User: Which surface of the addiction module toxin RelE does this nanobody cover?

Target: MPLDSSYSIVVDKKFHKYIEKNLPQQLKKVFDRKLGYLSENPSHPSLNTNPYNVSNKTLKYLGVDAVYEFYINRGFRCIFYVIRAKKQIILAFVGNHEDVKRRFG

Starting binder: QVQLVESGGGLVQAGGSLRLSCAASGFTLSLYPVHWYRQAPGKEREWVAAISKDGGRTHYADSVKGRFTISRDNAKNTVYLQMNSLKPEDTAVYYCNVFVPGYGIPAGDYWGQGTQVTVSS

Folding the sequences together gives this model.
């Protein structure tokens, strides 16, 4: 189900730590641009936001309705959560494919 | 210094109106969508309304649709929430919110201190 511009963006308390740990410095400008697209419209054509499949048990544990991803580049992605009742996107994690698999399974 | 400041709250009788303001300092508000949230005592913060950066798209929670109007004056670096036909259920602290994607300011969600709206029956 496509997200629209009614969603606000908040940052999970550990998100900046994941940026520092996992995101190469040379990708920071690209990431800032992608976050700009997300803030305008989570379904922005230049962003290519996609659902990220997790179990219903995981959704319940996280307290969220859905998990999504977008690619920063071919090797790195950003994971965010959605709470539809709050019209809220929560920026949760950044990492390469292995980092994401380790965190989400 | 990046700051959002809400104002315009107060005590009003049911059926009355208030206009809230959210003024930004230290950054240019016209670059970002703006959201209003509210939080009643003992309840979770709930979304109220959103406006796109150019003002061309607006969104409202079902509970306020038709009664509240979000607008922006980018020249004054300010967003407004016009609240008409107020009900006791609208009693809450109202917050404005902006997400800044970086661009020389630390990326993150920014919130004002809130302004109290109290609607008496």
């Amino acid at each position: 189900m496509p997200l629209d511009s009614s969603y606000s963006i908040v940052v999970d308390k550990k998100f900046h730590k994941y940026i520092e740990k996992n995101l190469p410095q040379q990708l920071k400008k690209v990431f800032d641009r992608k976050l700009g697209y997300l803030s305008e419209n989570p379904s922005h054509p230049s962003l290519n936001t996609n659902p990220y499949n997790v179990s219903n048990k995981t959704l319940k544990y996280l307290g969220v309705d859905a998990v999504y991803e977008f690619y920063i580049n071919r090797g790195f992605r950003c994971i965010f959560y959605v709470i539809r009742a709050k019209k809220q996107i929560i920026l949760a994690f950044v990492g390469n494919h292995e980092d994401v698999k380790r965190r989400f399974g | 210094q990046v700051q959002l400041v809400e104002s315009g709250g107060g005590l009003v009788q049911a059926g009355g109106s208030l206009r809230l303001s959210c003024a930004a300092s230290g950054f240019t508000l016209s670059l970002y969508p703006v959201h209003w949230y509210r939080q009643a005592p003992g309840k979770e913060r709930e979304w109220v309304a959103a406006i796109s950066k150019d003002g061309g798209r607006t969104h409202y929670a079902d509970s306020v649709k038709g009664r509240f109007t979000i607008s922006r004056d980018n020249a004054k670096n300010t967003v407004y929430l016009q609240m008409n036909s107020l009900k006791p259920e609208d009693t809450a602290v109202y917050y404005c919110n902006v997400f800044v994607p970086g661009y020389g300011i630390p990326a993150g969600d920014y919130w004002g201190q809130g302004t109290q709206v109290t609607v008496s029956s």

Reply: It covers the target's early loop and strand, from Ser5 to Val11, and a neighbouring helical face that includes Asp32, Leu35, Ser39 and Glu40. Numbering is sequential along each chain, not an antibody scheme. All structures and outcomes here are computed, not measured.

User: The starting binder is our template. If it acquires A50D, F99K and Y103N, which way does binding move?

Reply: Sharply downward, most likely, and no reliable pose emerges. In the template, Ala50 touches target Ser6, Tyr103 meets target Asp32, and Phe99 rests on target Ile9, Val11, Leu35, Ser39 and Leu91. Lysine plausibly suits that greasy patch poorly, but the swaps share the blame.

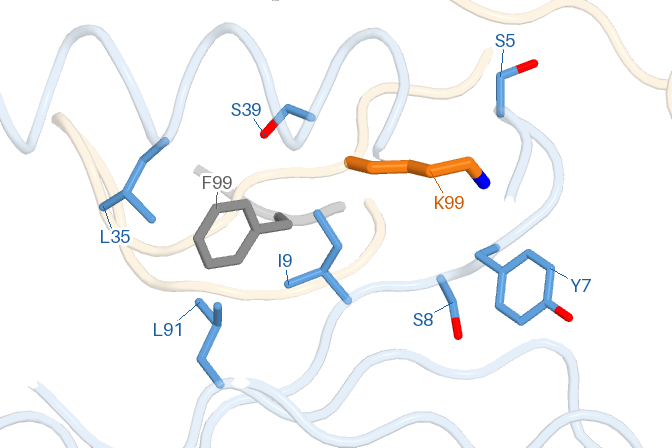
F99K near target Ile9, Leu35 and Leu91, with the old side chain gray, the new one orange and target residues blue. The close-ups each come from a single predicted structure, whose polar contacts are dashed; the text counts only contacts that most of the models share.

User: Does the H35R, G102V, Y103E mutant weaken or strengthen the association?

Reply: It is predicted to weaken it. CDR1's His35 lies along target Ser6 to Ser8, whereas arginine only hydrogen-bonds to the target's Tyr7 backbone. Val102 gains nonpolar contacts, but Glu103 brings like charge near target Asp32, and the shifted binder loses framework bonds to target Ser8 and Lys86.

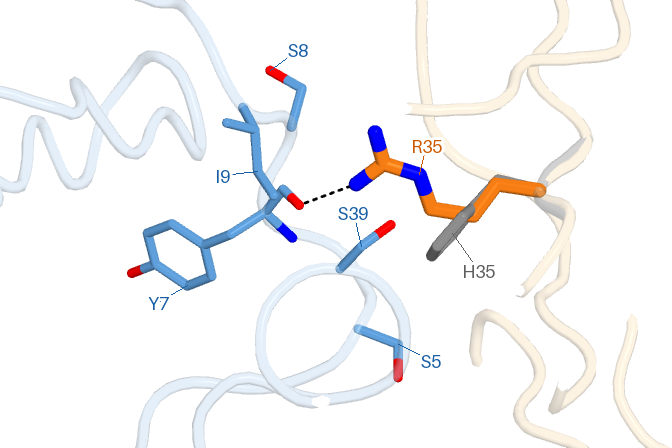
H35R near target Tyr7 and Ser8, with the old binder laid onto the new pose.

User: What's the likely effect of F99L, Y103H and A107N?

Reply: Likely no real change. Of its old partners, position 99 keeps only target Ile9 and Ser39, while 103 still bonds to target Asp32 and 107 lets go of target His16. New contacts in a shifted pose may compensate.

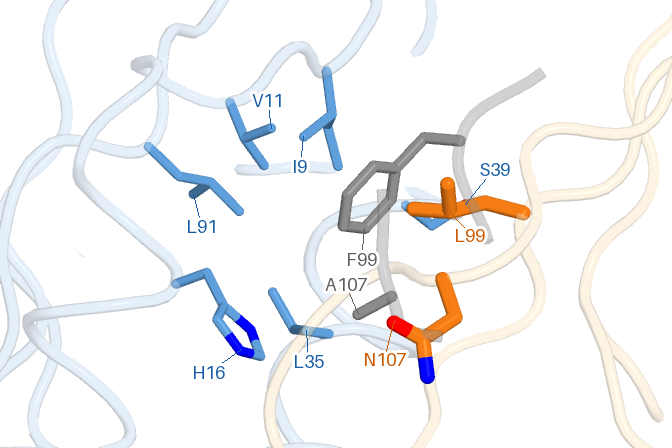
F99L and A107N near target Ile9, His16 and Ser39.

User: Assess whether A50Q damages binding.

Reply: It does, and predicted binding suffers badly. Glutamine at this CDR2 position keeps alanine's contact with target Ser6 and adds a backbone bond to Ser5, but binder His59 loses its own bond to that serine. Crowding is a plausible cause.

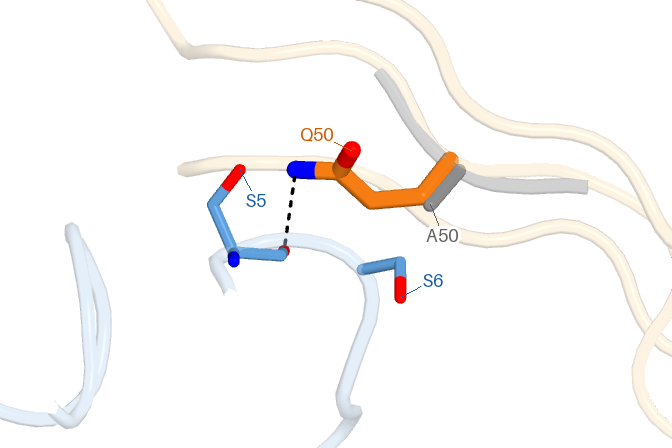
A50Q beside target Ser5 and Ser6.

User: Statement: F99R with D109Y would impair recognition. True?

Reply: True, the prediction is poorer recognition. Arg99 trades nonpolar packing for bonds to the target backbone at Tyr7 and Ser39. Position 109 moves from target Val10 and Val11 to Ile9 as the pose shifts. The lost packing may matter, though neither swap is isolated.

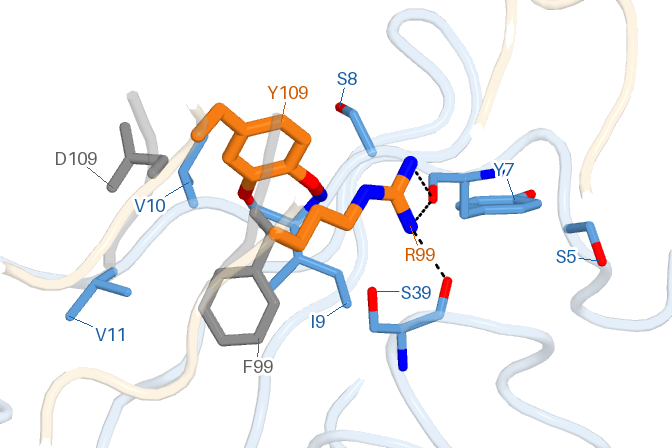
F99R and D109Y near target Tyr7, Ile9 and Ser39.

User: Quick question: does Y103E alone make it bind better?

Reply: No, modelled binding stays about the same. Tyrosine packs against target Asp32 and bonds to its backbone, while glutamate only grazes it, so that CDR3 contact seems dispensable.

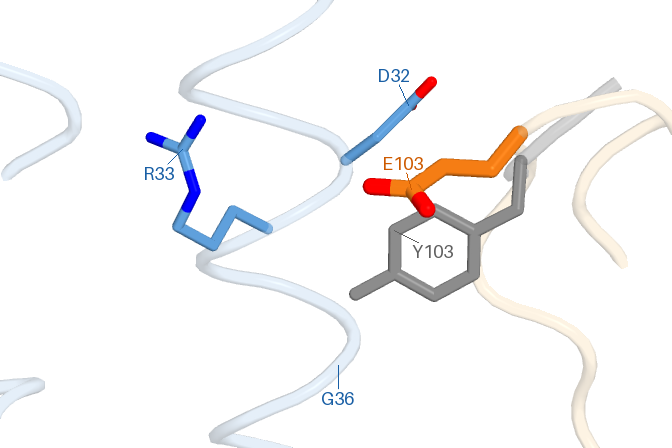
Y103E near target Asp32.

User: Suppose the template acquires D54S and D109S. Where does binding go?

Reply: Downward, most likely. Position 54 has no lasting target contact either way. Ser109 bonds to the target's Ile9 backbone in place of Val11's, and binder Phe99 loses target Val11 too, which may contribute.

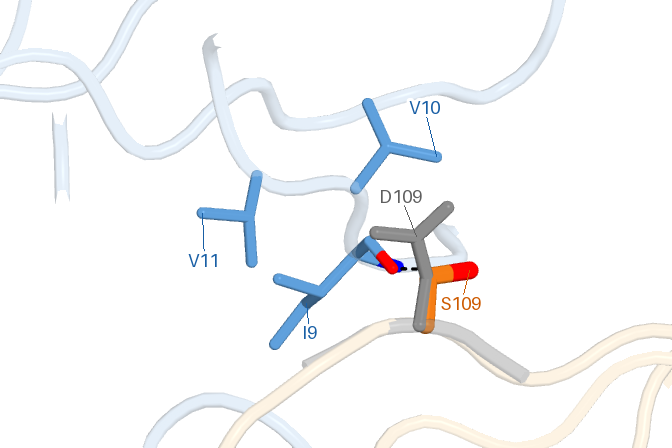
D109S beside target Ile9, Val10 and Val11.

User: Does A50L weaken or strengthen the association?

Reply: It is predicted to weaken it greatly, leaving no trustworthy pose. Polar glutamine and nonpolar leucine both fare badly where alanine meets target Ser6, which suggests size is the problem.

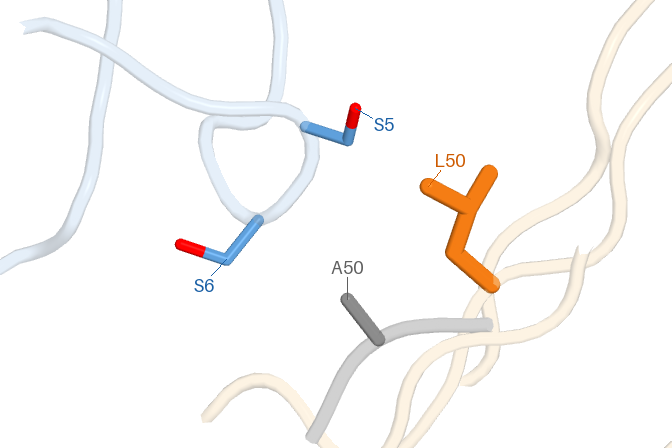
A50L beside target Ser5 and Ser6.

User: What should I expect from P33A with K53R?

Reply: Likely a loss in binding. Ala33 scarcely reaches target Ser39, where proline packs. Arg53 keeps lysine's salt bridge to target Glu40 but not its packing. Either looser fit could be responsible.

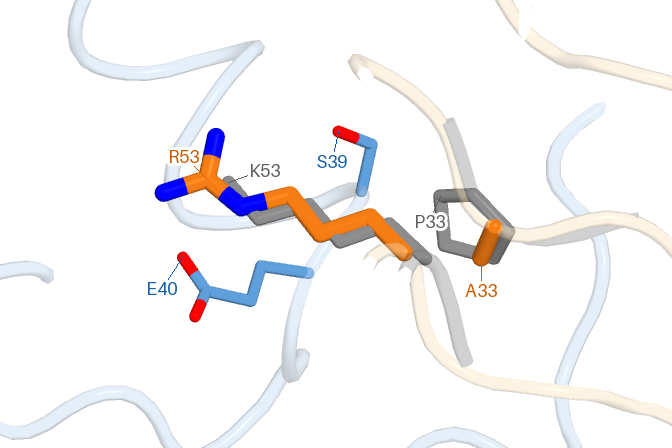
P33A and K53R near target Ser39 and Glu40.

User: Assess whether A50Y, P101L and Y103F damage binding.

Reply: They do, with a severe predicted loss and no dependable pose. The swaps replace Pro101, which sits on target Leu35 and Gly36, and remove the hydroxyl at 103 near target Asp32. Still, bulk at 50 could explain the result alone.

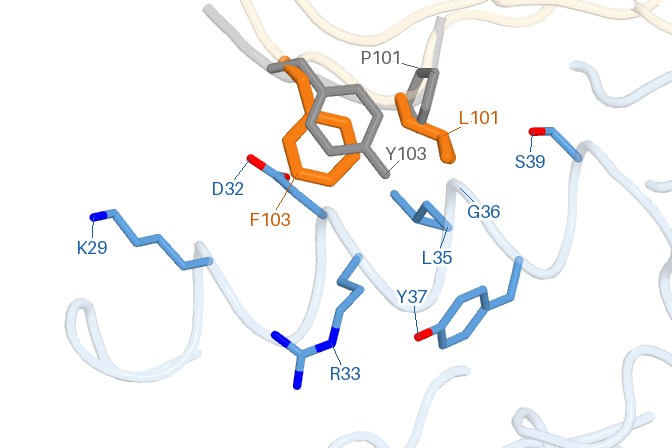
P101L and Y103F near target Asp32, Leu35 and Gly36, with the mutant laid onto the template's pose.

User: Statement: D109L would impair recognition. True?

Reply: Not true; recognition is predicted to improve, and this mutant becomes the template. Leucine gives up aspartate's hold on target Val10 and Val11 and just brushes Ile9, so its own contacts don't explain the gain. The shifted pose might: binder Pro33 reaches target Glu40, while His35 and Trp47 bond to the target backbone at Ser39 and Ser5, respectively.

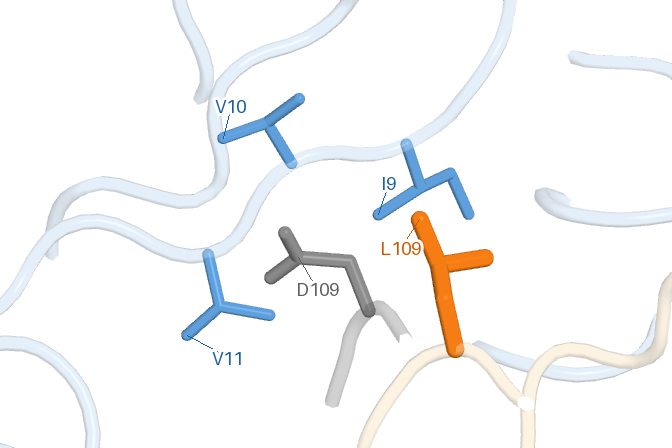
D109L beside target Ile9, Val10 and Val11.

User: Does G102I make it bind better?

Reply: No, computed binding stays about level. Glycine hardly meets target Asp32, whereas Ile102 bonds to it through the backbone and packs against target Phe15, His16, Ile19 and Leu35. The added contact brings no evident benefit, and the template keeps glycine.

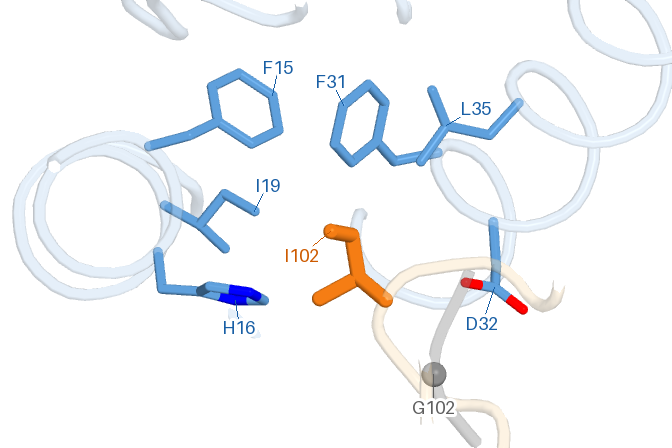
G102I among target Phe15, His16, Ile19 and Leu35.

User: If the template acquires Y103R, A107M and L109S, which way does binding move?

Reply: Upward, most likely, and all three carry forward. Where alanine skims target His16, Met107 packs against Phe15, His16 and Leu35, a good match for a flexible nonpolar chain. Ser109 bonds to the target's Ile9 backbone and touches Val10, while position 103 leaves target Asp32. The pose also shifts, so no single swap earns the credit.

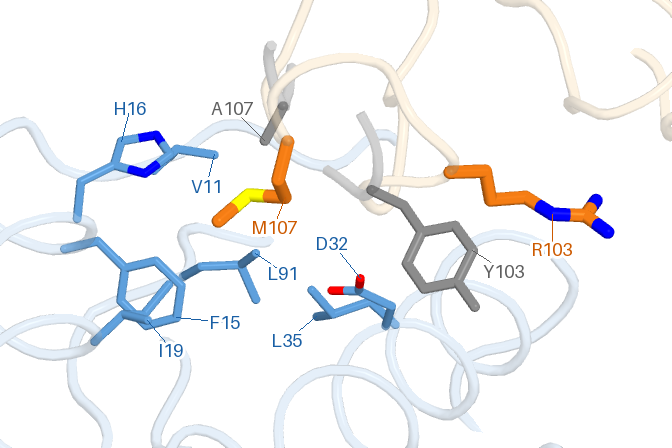
Y103R and A107M near target Phe15, His16, Asp32 and Leu35.

User: Does P33L with F99L weaken or strengthen the association?

Reply: It is expected to weaken it drastically, with no credible pose. The template's Pro33 lightly touches target Ser39 and Glu40, and its Phe99 covers target Ile9, Leu35 and Leu91. An earlier mutant tolerates Leu99, which casts suspicion on Leu33, although the background differs.

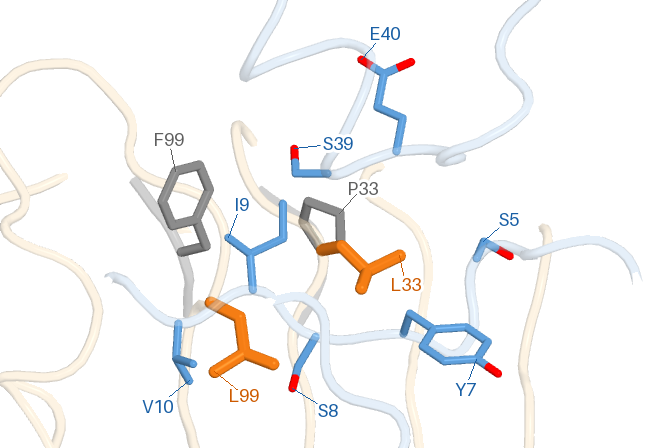
P33L and F99L near target Ile9, Ser39 and Glu40, with the mutant laid onto the template's pose.

User: What's the likely effect of K53R with G102I?

Reply: Likely a gain in binding, and both join the template. Position 53 loses its salt bridge to target Glu40, but in a shifted pose binder Pro33 packs there. Unlike glycine, Ile102 packs on target Phe31 and Asp32, with a backbone bond to the latter. Both swaps appear earlier without a gain, so the benefit seems to depend on context.

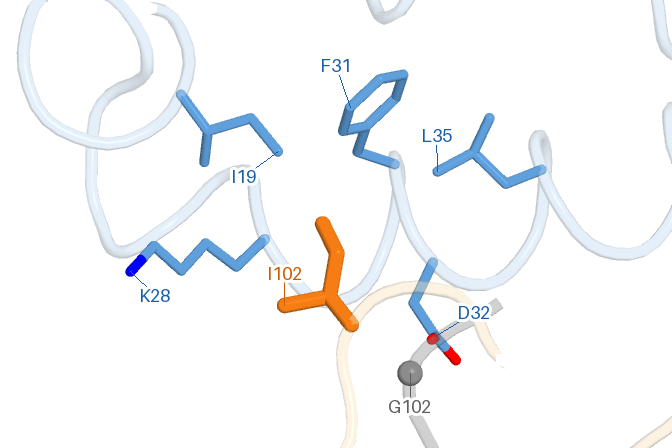
G102I near target Phe31 and Asp32.

User: Assess whether A50G damages binding.

Reply: It doesn't; predicted binding is stable. Alanine now only grazes target Ser5, and glycine makes no lasting contact, consistent with a position that mainly needs to stay small. The template keeps alanine.

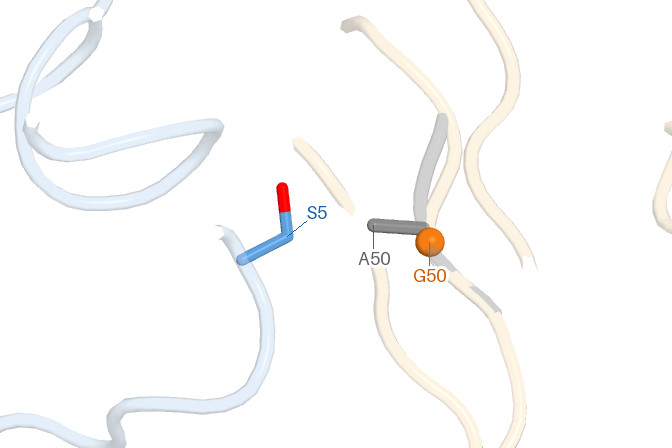
A50G near target Ser5.

User: Which design comes out best, and what does this target want?

Reply: The best carries K53R, G102I, Y103R, A107M and D109S. Its modelled interface is confident, and it is predicted to bind far better than the start.

Final binder: QVQLVESGGGLVQAGGSLRLSCAASGFTLSLYPVHWYRQAPGKEREWVAAISRDGGRTHYADSVKGRFTISRDNAKNTVYLQMNSLKPEDTAVYYCNVFVPIRGIPMGSYWGQGTQVTVSS

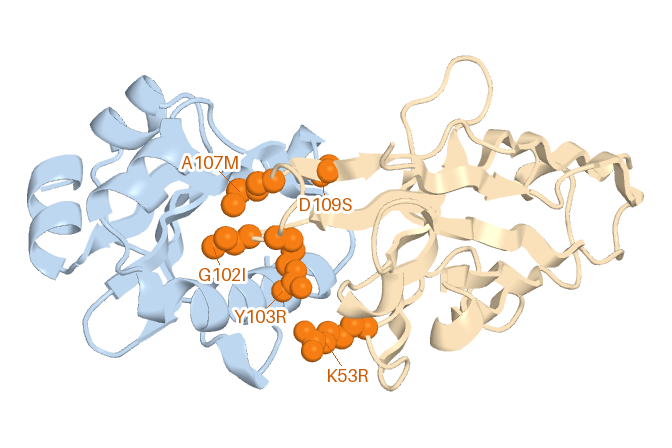
The final complex, with the target pale blue, the binder pale orange and side chains that differ from the start as orange spheres.

The predictions favor nonpolar CDR3 side chains on the target's greasy surface: Phe99 against Ile9, Val11 and Leu91, Pro101 against Leu35, Ile102 against Phe31, and Met107 against Val11 and Phe15. Around them, binder Ser109, His35 and Trp47 hydrogen-bond to the target backbone, and Pro33 packs on target Glu40. In the final pose, binder Arg57 and Arg103 form salt bridges with target Glu40 and Asp32, though position 103 tolerates very different chemistry.

The clearest thing to avoid is anything larger than alanine at binder position 50, facing target Ser5 and Ser6. Positive charge at 99 and replacing Pro33 or His35 also look unfavorable, but that evidence comes only from combined swaps.